# Binding a strand edge on a MobA-like protein from Caldisphaera

An exposed β-strand edge poses a two-part chemical problem: its backbone needs hydrogen-bonding partners, while the side chains around it need matching shapes and charges. The site studied here, on a MobA-like NTP transferase domain-containing protein from Caldisphaera, set such an edge among helices bearing both nonpolar and charged groups. The starting design was a 71-residue minibinder.

Target sequence: MDYDIEIALIMAGGKGKRFGSSMKPFVEICGKPMIFNIINKTRKIFKFTIIAVSANVESFLHILKNKYKDVMLIYTTGIDYSIDIGIILDIIKERPIMIFPSDMPNITEETIKYVIKSTEDIKEDIITITDIHGNPIGISIVKGYNLKKWTNFALDNKNILNINTVEDFEKAKMMCND

Starting binder: MKYYVIWLGNKKKKSREEYEKEFLEELKKFPNAKGRVIEENEDLIVFVGEFEDDDEAEEFYKKLKELRKKQ

A model of the two together, with the target as the first chain:
């Protein structure tokens, strides 16, 4: 049976506390809003791209809707990442779902496809993607409904940026060589 | 395609009945929308509005946001 993930969920409604602004997903890196990279990649790989937004990013919803007319928005609380994911997973029953953060300005299609293929035979209901040190990076695959049946999958992510702080953002800007 | 609006009520500020009335009064302005409670405990109630049209979902969301500001 072919392993096929039809749904990508991008989490973009948080407060951005470590960055100092809830506008973090829409901060421009290398000439475009950071979140556009992951949206562009998921639209190529998945049948449906869902973006979870909240009042924290309300002023930028117009930018998303003008650029991407075929993405689905879920309007969330924006209070807590884990609470919002749990609510969304109760609303959207289709499985599997692949969940992404909005702070990866340079993740590639190749990396996403590698993760999908490498986790194909893992039987747990939730697969949390980590770096080589076991730290979650914000990517998960939800294959089922039993939240107690989970495992980690380590990814060598040395070339993948996560933008958590203003310092991370400044480092990412210095890497723009276009 | 479906569009969802999540609304959370703090039961220490208002009763479940007050939140439900506010939610349903705004939701009824959208005849094709559906609403339900998906979770409730002593402290919190979670409503979901389900829409066929994203513009209606965003409009409903903005109206709920305005209700929160009046609290």

Every structure and every effect on binding described here was computed from models of the complex, not measured.

The binder's first strand paired with the target strand running from Met72 to Tyr75. Its second helix lay against target Tyr75, Ala55, Glu58 and Lys65. A script chose the edits, and each variant was compared with the parent, the best design up to that point. Edits were carried forward only when a variant surpassed its parent. Residues named in headings belong to the binder.

## Glutamine in place of Tyr4

Binder Tyr4, on the first strand, packed against target Met72, Ile74, Ile91 and Ile92, and its backbone hydrogen-bonded to target Tyr75. Glutamine here was predicted to be damaging, and the variant had no reliable binding pose. It could offer the same backbone groups, so the likely loss was the aromatic ring's cover over a nonpolar patch.

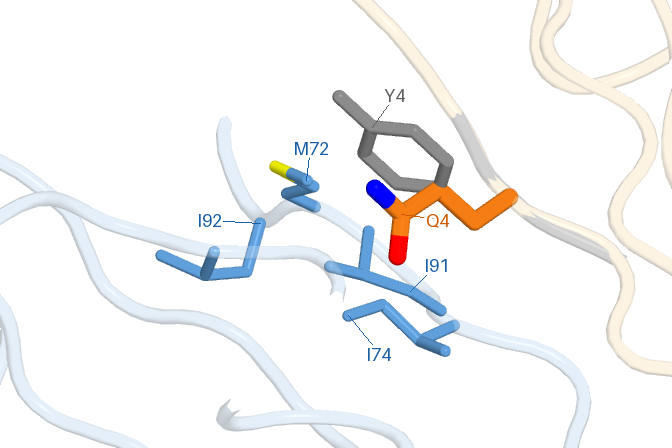
Glutamine in place of Tyr4, overlaid on the parent's pose near target Met72, Ile74, Ile91 and Ile92, with the old side chain gray, the new one orange and target residues blue. Only one of the repeated predictions is pictured each time, with dashes for its possible hydrogen bonds; the description keeps to bonds found in a majority of the models.

## Glutamate in place of Leu24 and tryptophan in place of Tyr61

Binder Leu24, on the first helix, had no consistent target contact. Tyr61, on the second, packed against target Ser54, Ala55 and Tyr75 and hydrogen-bonded to the backbone of Ala55 and Thr76.

The pair was predicted to be advantageous, and both edits entered the parent. Trp61 gave up those hydrogen bonds but extended the packing to target Glu58 and Leu61, while Glu24 made no steady contact. The larger ring was the likelier cause, though neither edit was tested alone.

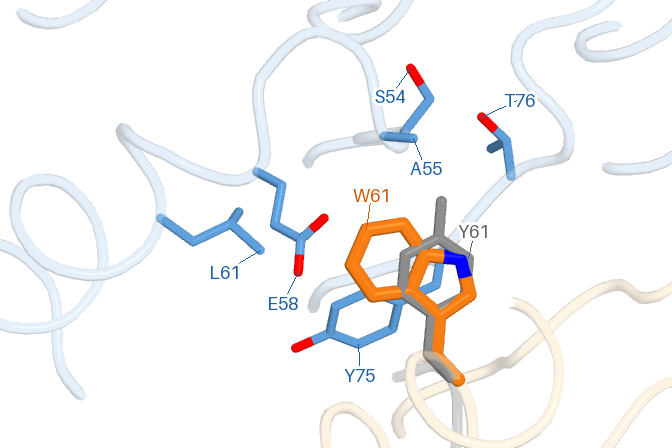
Tryptophan in place of Tyr61, among target Ser54, Ala55, Glu58, Leu61, Tyr75 and Thr76.

## Arginine in place of Tyr4 and isoleucine in place of Ala57

Binder Tyr4 now covered target Ile74, Ile91 and Ile92, with backbone bonds to Leu73 and Tyr75. Ala57, on the binder's second helix, rested against target Tyr75. The prediction was severely damaging, with no dependable pose. A charge among the isoleucines or crowding beside target Tyr75 could each have been responsible.

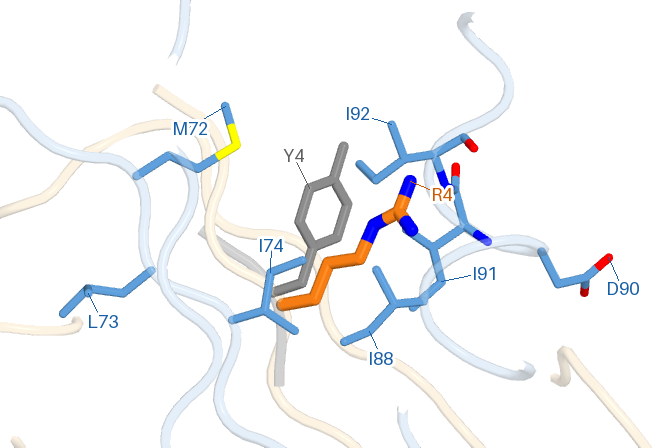
Arginine in place of Tyr4, overlaid on the parent's pose near target Ile74, Ile91 and Ile92.

## Arginine in place of Lys65

In this parent, Lys65 of the binder's second helix made only a salt bridge, to target Glu58. Arginine proved advantageous in the prediction and was kept. It preserved the bridge and also packed against target Ala55, as lysine had in the starting design. Its longer reach and flat guanidinium group probably made both contacts easier to hold at once.

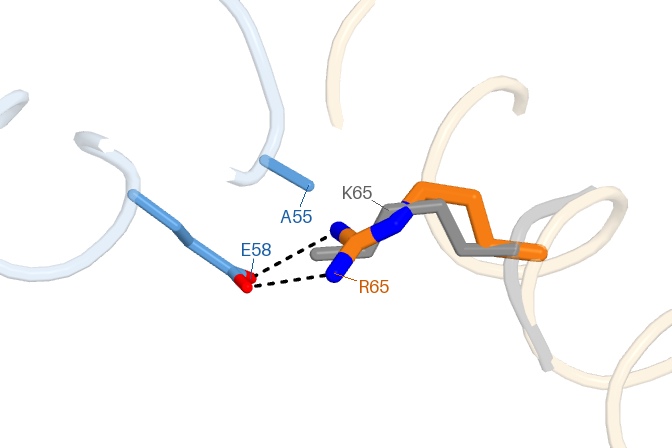
Arginine in place of Lys65, beside target Ala55 and Glu58.

## Threonine in place of Val5 and proline in place of Ala57

Binder Val5, from the first strand, and Ala57, from the second helix, both touched target Tyr75. Together the edits were predicted to be highly damaging, and no credible pose emerged. Threonine brought a hydroxyl to a packing site, while proline lacks the amide hydrogen that a helix needs. Either could have disturbed the fit around the ring.

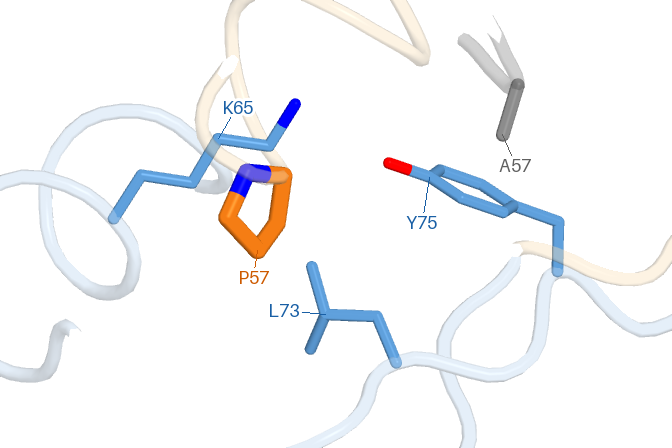
Proline in place of Ala57, overlaid on the parent's pose near target Lys65, Leu73 and Tyr75.

## Aspartate in place of Glu39

Binder Glu39, on the second strand, lay close to the like charge of target Asp90. The shorter acid was predicted to be tolerated, with no real gain, so the parent stood. Asp39 remained near Asp90, presumably leaving any repulsion in place, although binder Tyr4 regained contact with target Met72.

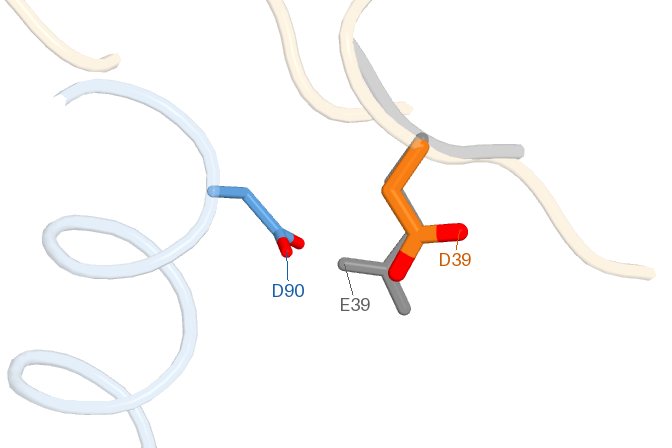
Aspartate in place of Glu39, near target Asp90.

## Leucine in place of Tyr3, valine in place of Ala57 and arginine in place of Glu58

Binder Tyr3 packed on target Leu73, and Ala57 on target Tyr75. The binder's Glu58 also touched Tyr75 and formed a salt bridge with target Lys65. This combination was predicted to be very damaging and could not be placed reliably. Setting a positive charge opposite that lysine was a plausible cause, but the other edits could not be cleared.

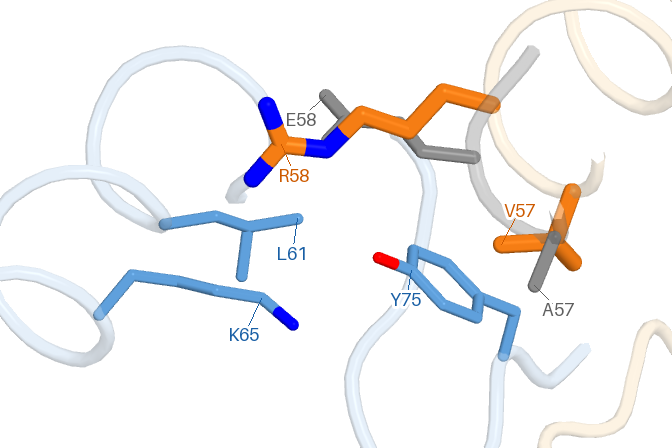
Arginine in place of Glu58 and valine in place of Ala57, near target Leu61, Lys65 and Tyr75.

## Isoleucine in place of Lys2, valine in place of Tyr4 and glutamate in place of Asp54

Binder Lys2 grazed target Met72 and Leu73, and Tyr4 covered the isoleucine patch. Asp54, on the binder's second helix, formed a salt bridge with target Lys65 and a hydrogen bond with Tyr75. Heavy damage was predicted, with no trustworthy pose. Valine, though nonpolar, may have been too small to stand in for the ring, but the other edits clouded that reading.

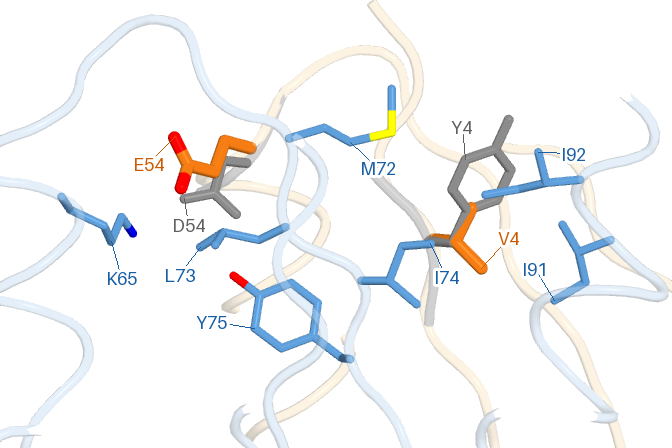
Valine in place of Tyr4 and glutamate in place of Asp54, near target Lys65, Ile74, Tyr75, Ile91 and Ile92.

## Methionine in place of Lys2, aspartate in place of Tyr4 and threonine in place of Ala57

Binder Lys2 brushed the target strand, Tyr4 lay on the isoleucines, and Ala57 met target Tyr75. The modelled effect was strongly damaging, leaving the pose unresolved. Burying a carboxylate against hydrocarbon is costly, which made Asp4 a natural suspect, though not a proven one.

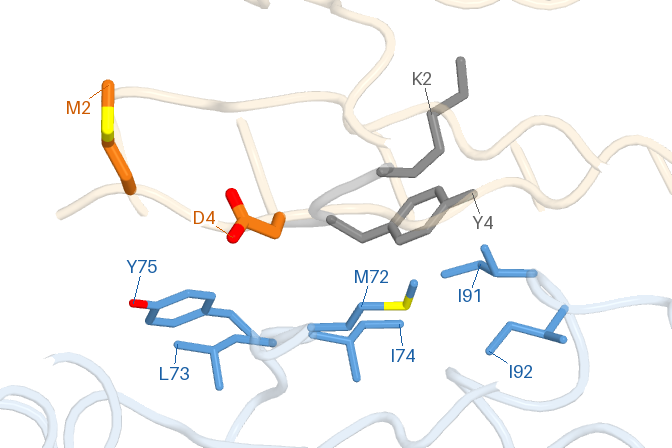
Aspartate in place of Tyr4 and methionine in place of Lys2, near target Met72, Leu73, Ile74, Ile91 and Ile92.

## Phenylalanine in place of Tyr3, leucine in place of Ile6 and asparagine in place of Asp54

Binder Tyr3 touched target Leu73. Ile6, on the same strand, packed against target Ile74, Thr76, Ile87 and Ile91, with a backbone bond to Tyr75. Binder Asp54 engaged target Lys65 and Tyr75.

This variant was predicted to be advantageous and became the parent. Phe3 added target Met72, while Leu6 kept all its predecessor's contacts except Ile91. Asn54 retained the hydrogen bond to Tyr75 and packed on target Lys65, whose charge binder Asp55 now paired with. Binder Tyr4 also reached target Met72, and Leu8 reached Ile79. The gain may have come from this broad resettling, and no single edit could be credited.

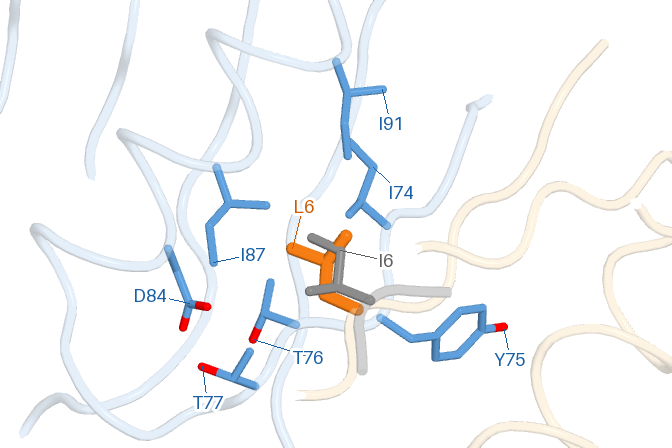
Leucine in place of Ile6, among target Ile74, Tyr75, Thr76, Ile87 and Ile91.

## Tyrosine in place of Phe3

Binder Phe3 lay against target Met72 and Leu73. Restoring the hydroxyl was predicted to be neutral, and the parent kept phenylalanine. Tyr3 touched only Leu73, so the Met72 contact seemed dispensable. By inference, the preceding gain owed more to Leu6, Asn54 or both.

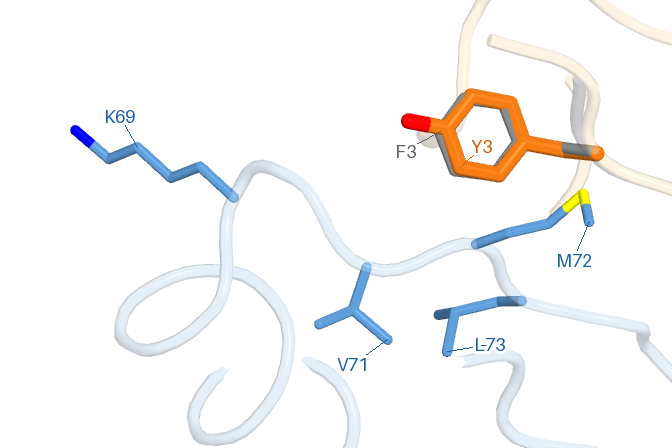
Tyrosine in place of Phe3, near target Lys69, Val71, Met72 and Leu73.

## Lysine in place of Arg65

Binder Arg65 packed on target Ala55 and formed a salt bridge with target Glu58. A return to lysine was predicted to be sharply damaging. The bridge survived, but the Ala55 contact disappeared, as did a hydrogen bond that binder Trp61 had by then formed with the target's Thr76 backbone. Positive charge alone was apparently insufficient.

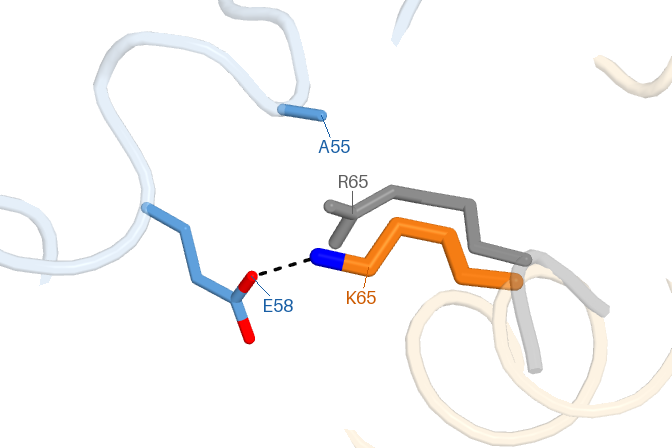
Lysine in place of Arg65, beside target Ala55 and Glu58.

## Tyrosine in place of Arg65

Here an uncharged ring replaced the arginine that spanned target Ala55 and Glu58. It was predicted to be severely damaging. Tyr65 kept the packing but lost the salt bridge. Binder Leu6 gained target Ile91, yet Phe3 and the Tyr4 backbone both let go of target Leu73. Together with the lysine result, this suggested that position 65 needed both charge and packing.

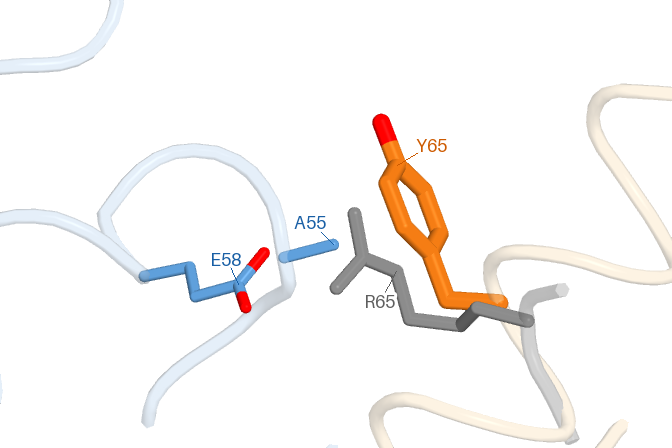
Tyrosine in place of Arg65, beside target Ala55 and Glu58.

## Methionine in place of Leu6 and aspartate in place of Glu39

Binder Leu6 sat against target Ile74, Thr76 and Ile87, while Glu39 now just brushed Ile87. In the models the pair was highly damaging and had no reliable pose. Since Asp39 had been tolerated in an earlier parent, methionine was the likelier cause. Its flexible, unbranched chain may have fitted less snugly than leucine.

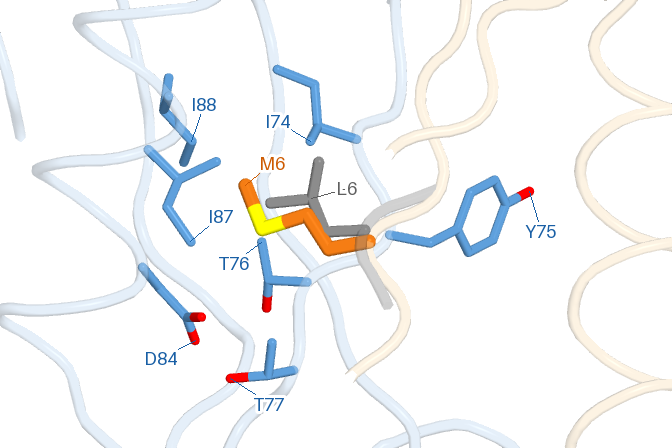
Methionine in place of Leu6, near target Ile74, Thr76, Ile87 and Ile88.

## Valine in place of Glu40

Binder Glu40, on the second strand, had no lasting contact with the target. Valine was predicted to be advantageous and was carried forward. It only grazed target Ile87, while binder Arg36 gained a salt bridge to target Asp90. Elsewhere, binder Tyr4 lost target Met72, Ile38 lost Ile91, and Trp61 lost its bond to Thr76.

These contacts did not clearly explain the gain. Valine's preference for strands, or the removal of an acid from the strand near Asp90, may have helped.

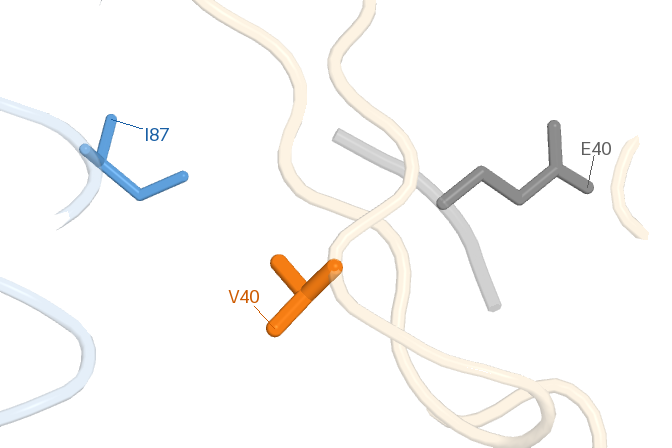
Valine in place of Glu40, beside target Ile87, with the earlier binder overlaid on the new pose.

## Leucine in place of Lys2, arginine in place of Tyr4 and methionine in place of Trp61

Binder Lys2 skimmed target Met72 and Leu73, and Tyr4 packed on Ile74 and Ile91. Binder Trp61 spread across target Ser54, Ala55, Glu58, Leu61 and Tyr75. The set was predicted to be very damaging, and no convincing pose was found. Losing both aromatic rings probably cost much of the packing, though their shares could not be separated.

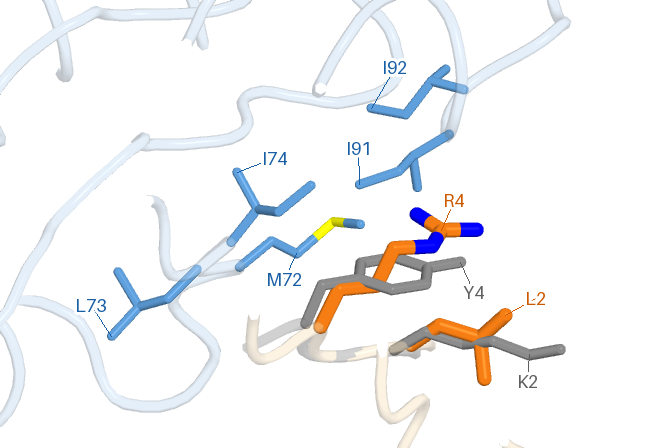
Arginine in place of Tyr4 and leucine in place of Lys2, near target Met72, Leu73, Ile74 and Ile91.

## Lysine in place of Leu6

Binder Leu6 packed on target Ile74, Thr76 and Ile87 beside its backbone bond to Tyr75. Lysine alone was strongly damaging in the prediction, leaving no dependable pose. Like methionine it lacked a branch, and it probably also forced a charge into a largely nonpolar space.

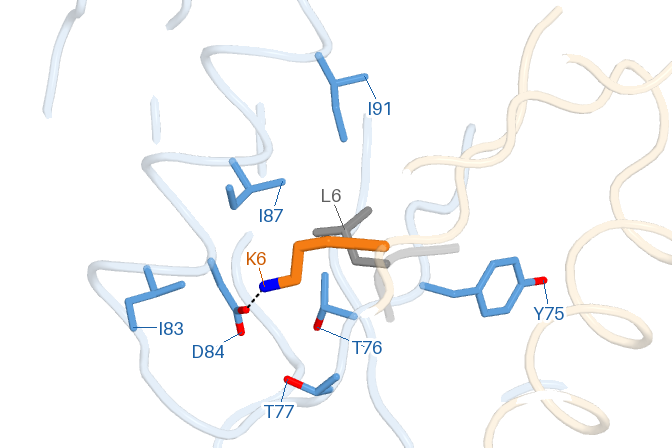
Lysine in place of Leu6, near target Tyr75, Thr76, Asp84, Ile87 and Ile91.

## Valine in place of Arg65

Binder Arg65 still contacted target Ala55 and Glu58. With valine, the predicted damage was large. Val65 touched Ala55 but could form no salt bridge. Binder Leu6 also lost target Ile74, Asn54 lost target Lys65, and the binder's Glu58 lost target Leu61. As with tyrosine, packing without charge seemed inadequate.

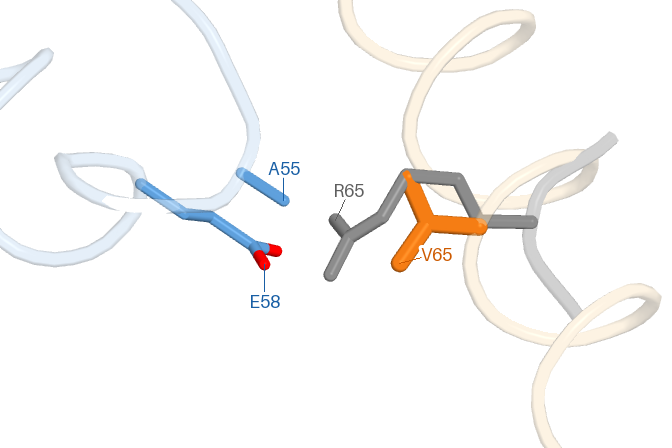
Valine in place of Arg65, beside target Ala55 and Glu58.

## The final design and what the target favored

The best design was the Val40 variant, which also carried Phe3, Leu6, Glu24, Asn54, Trp61 and Arg65. It was predicted to be far better than the start, with a confidently modelled interface.

Final binder: MKFYVLWLGNKKKKSREEYEKEFEEELKKFPNAKGRVIEVNEDLIVFVGEFEDNDEAEEFWKKLRELRKKQ

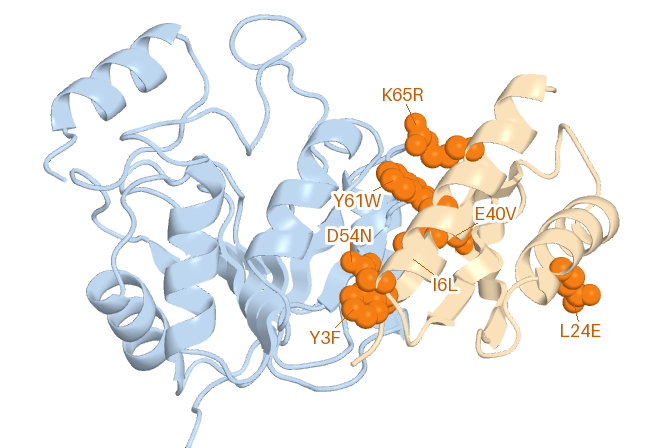
The whole final complex, with the target pale blue, the binder pale orange and side chains that differ from the start as orange spheres.

The predictions favored a binder strand paired with the backbone of target Leu73 and Tyr75. Along it, tyrosine at position 4 covered target Ile74 and Ile91, and a branched nonpolar residue at position 6 met Ile74, Thr76 and Ile87. Position 3 accepted phenylalanine or tyrosine. On the binder's second strand, valine was favored over glutamate at position 40, and Arg36 paired with target Asp90.

On the binder's second helix, the models favored a large aromatic at position 61 against target Leu61 and Tyr75, and arginine at position 65 to reach both target Ala55 and Glu58. Binder Asp55 and Glu58 complemented target Lys65, while Asn54 hydrogen-bonded to target Tyr75.

The clearest things to avoid, as predicted, were glutamine at position 4, a buried charge at position 6, and lysine or uncharged residues at position 65. Every variant that replaced Tyr4 or Ala57 fared poorly, but Ala57 was never edited alone, so keeping it small remained a precaution rather than an established requirement.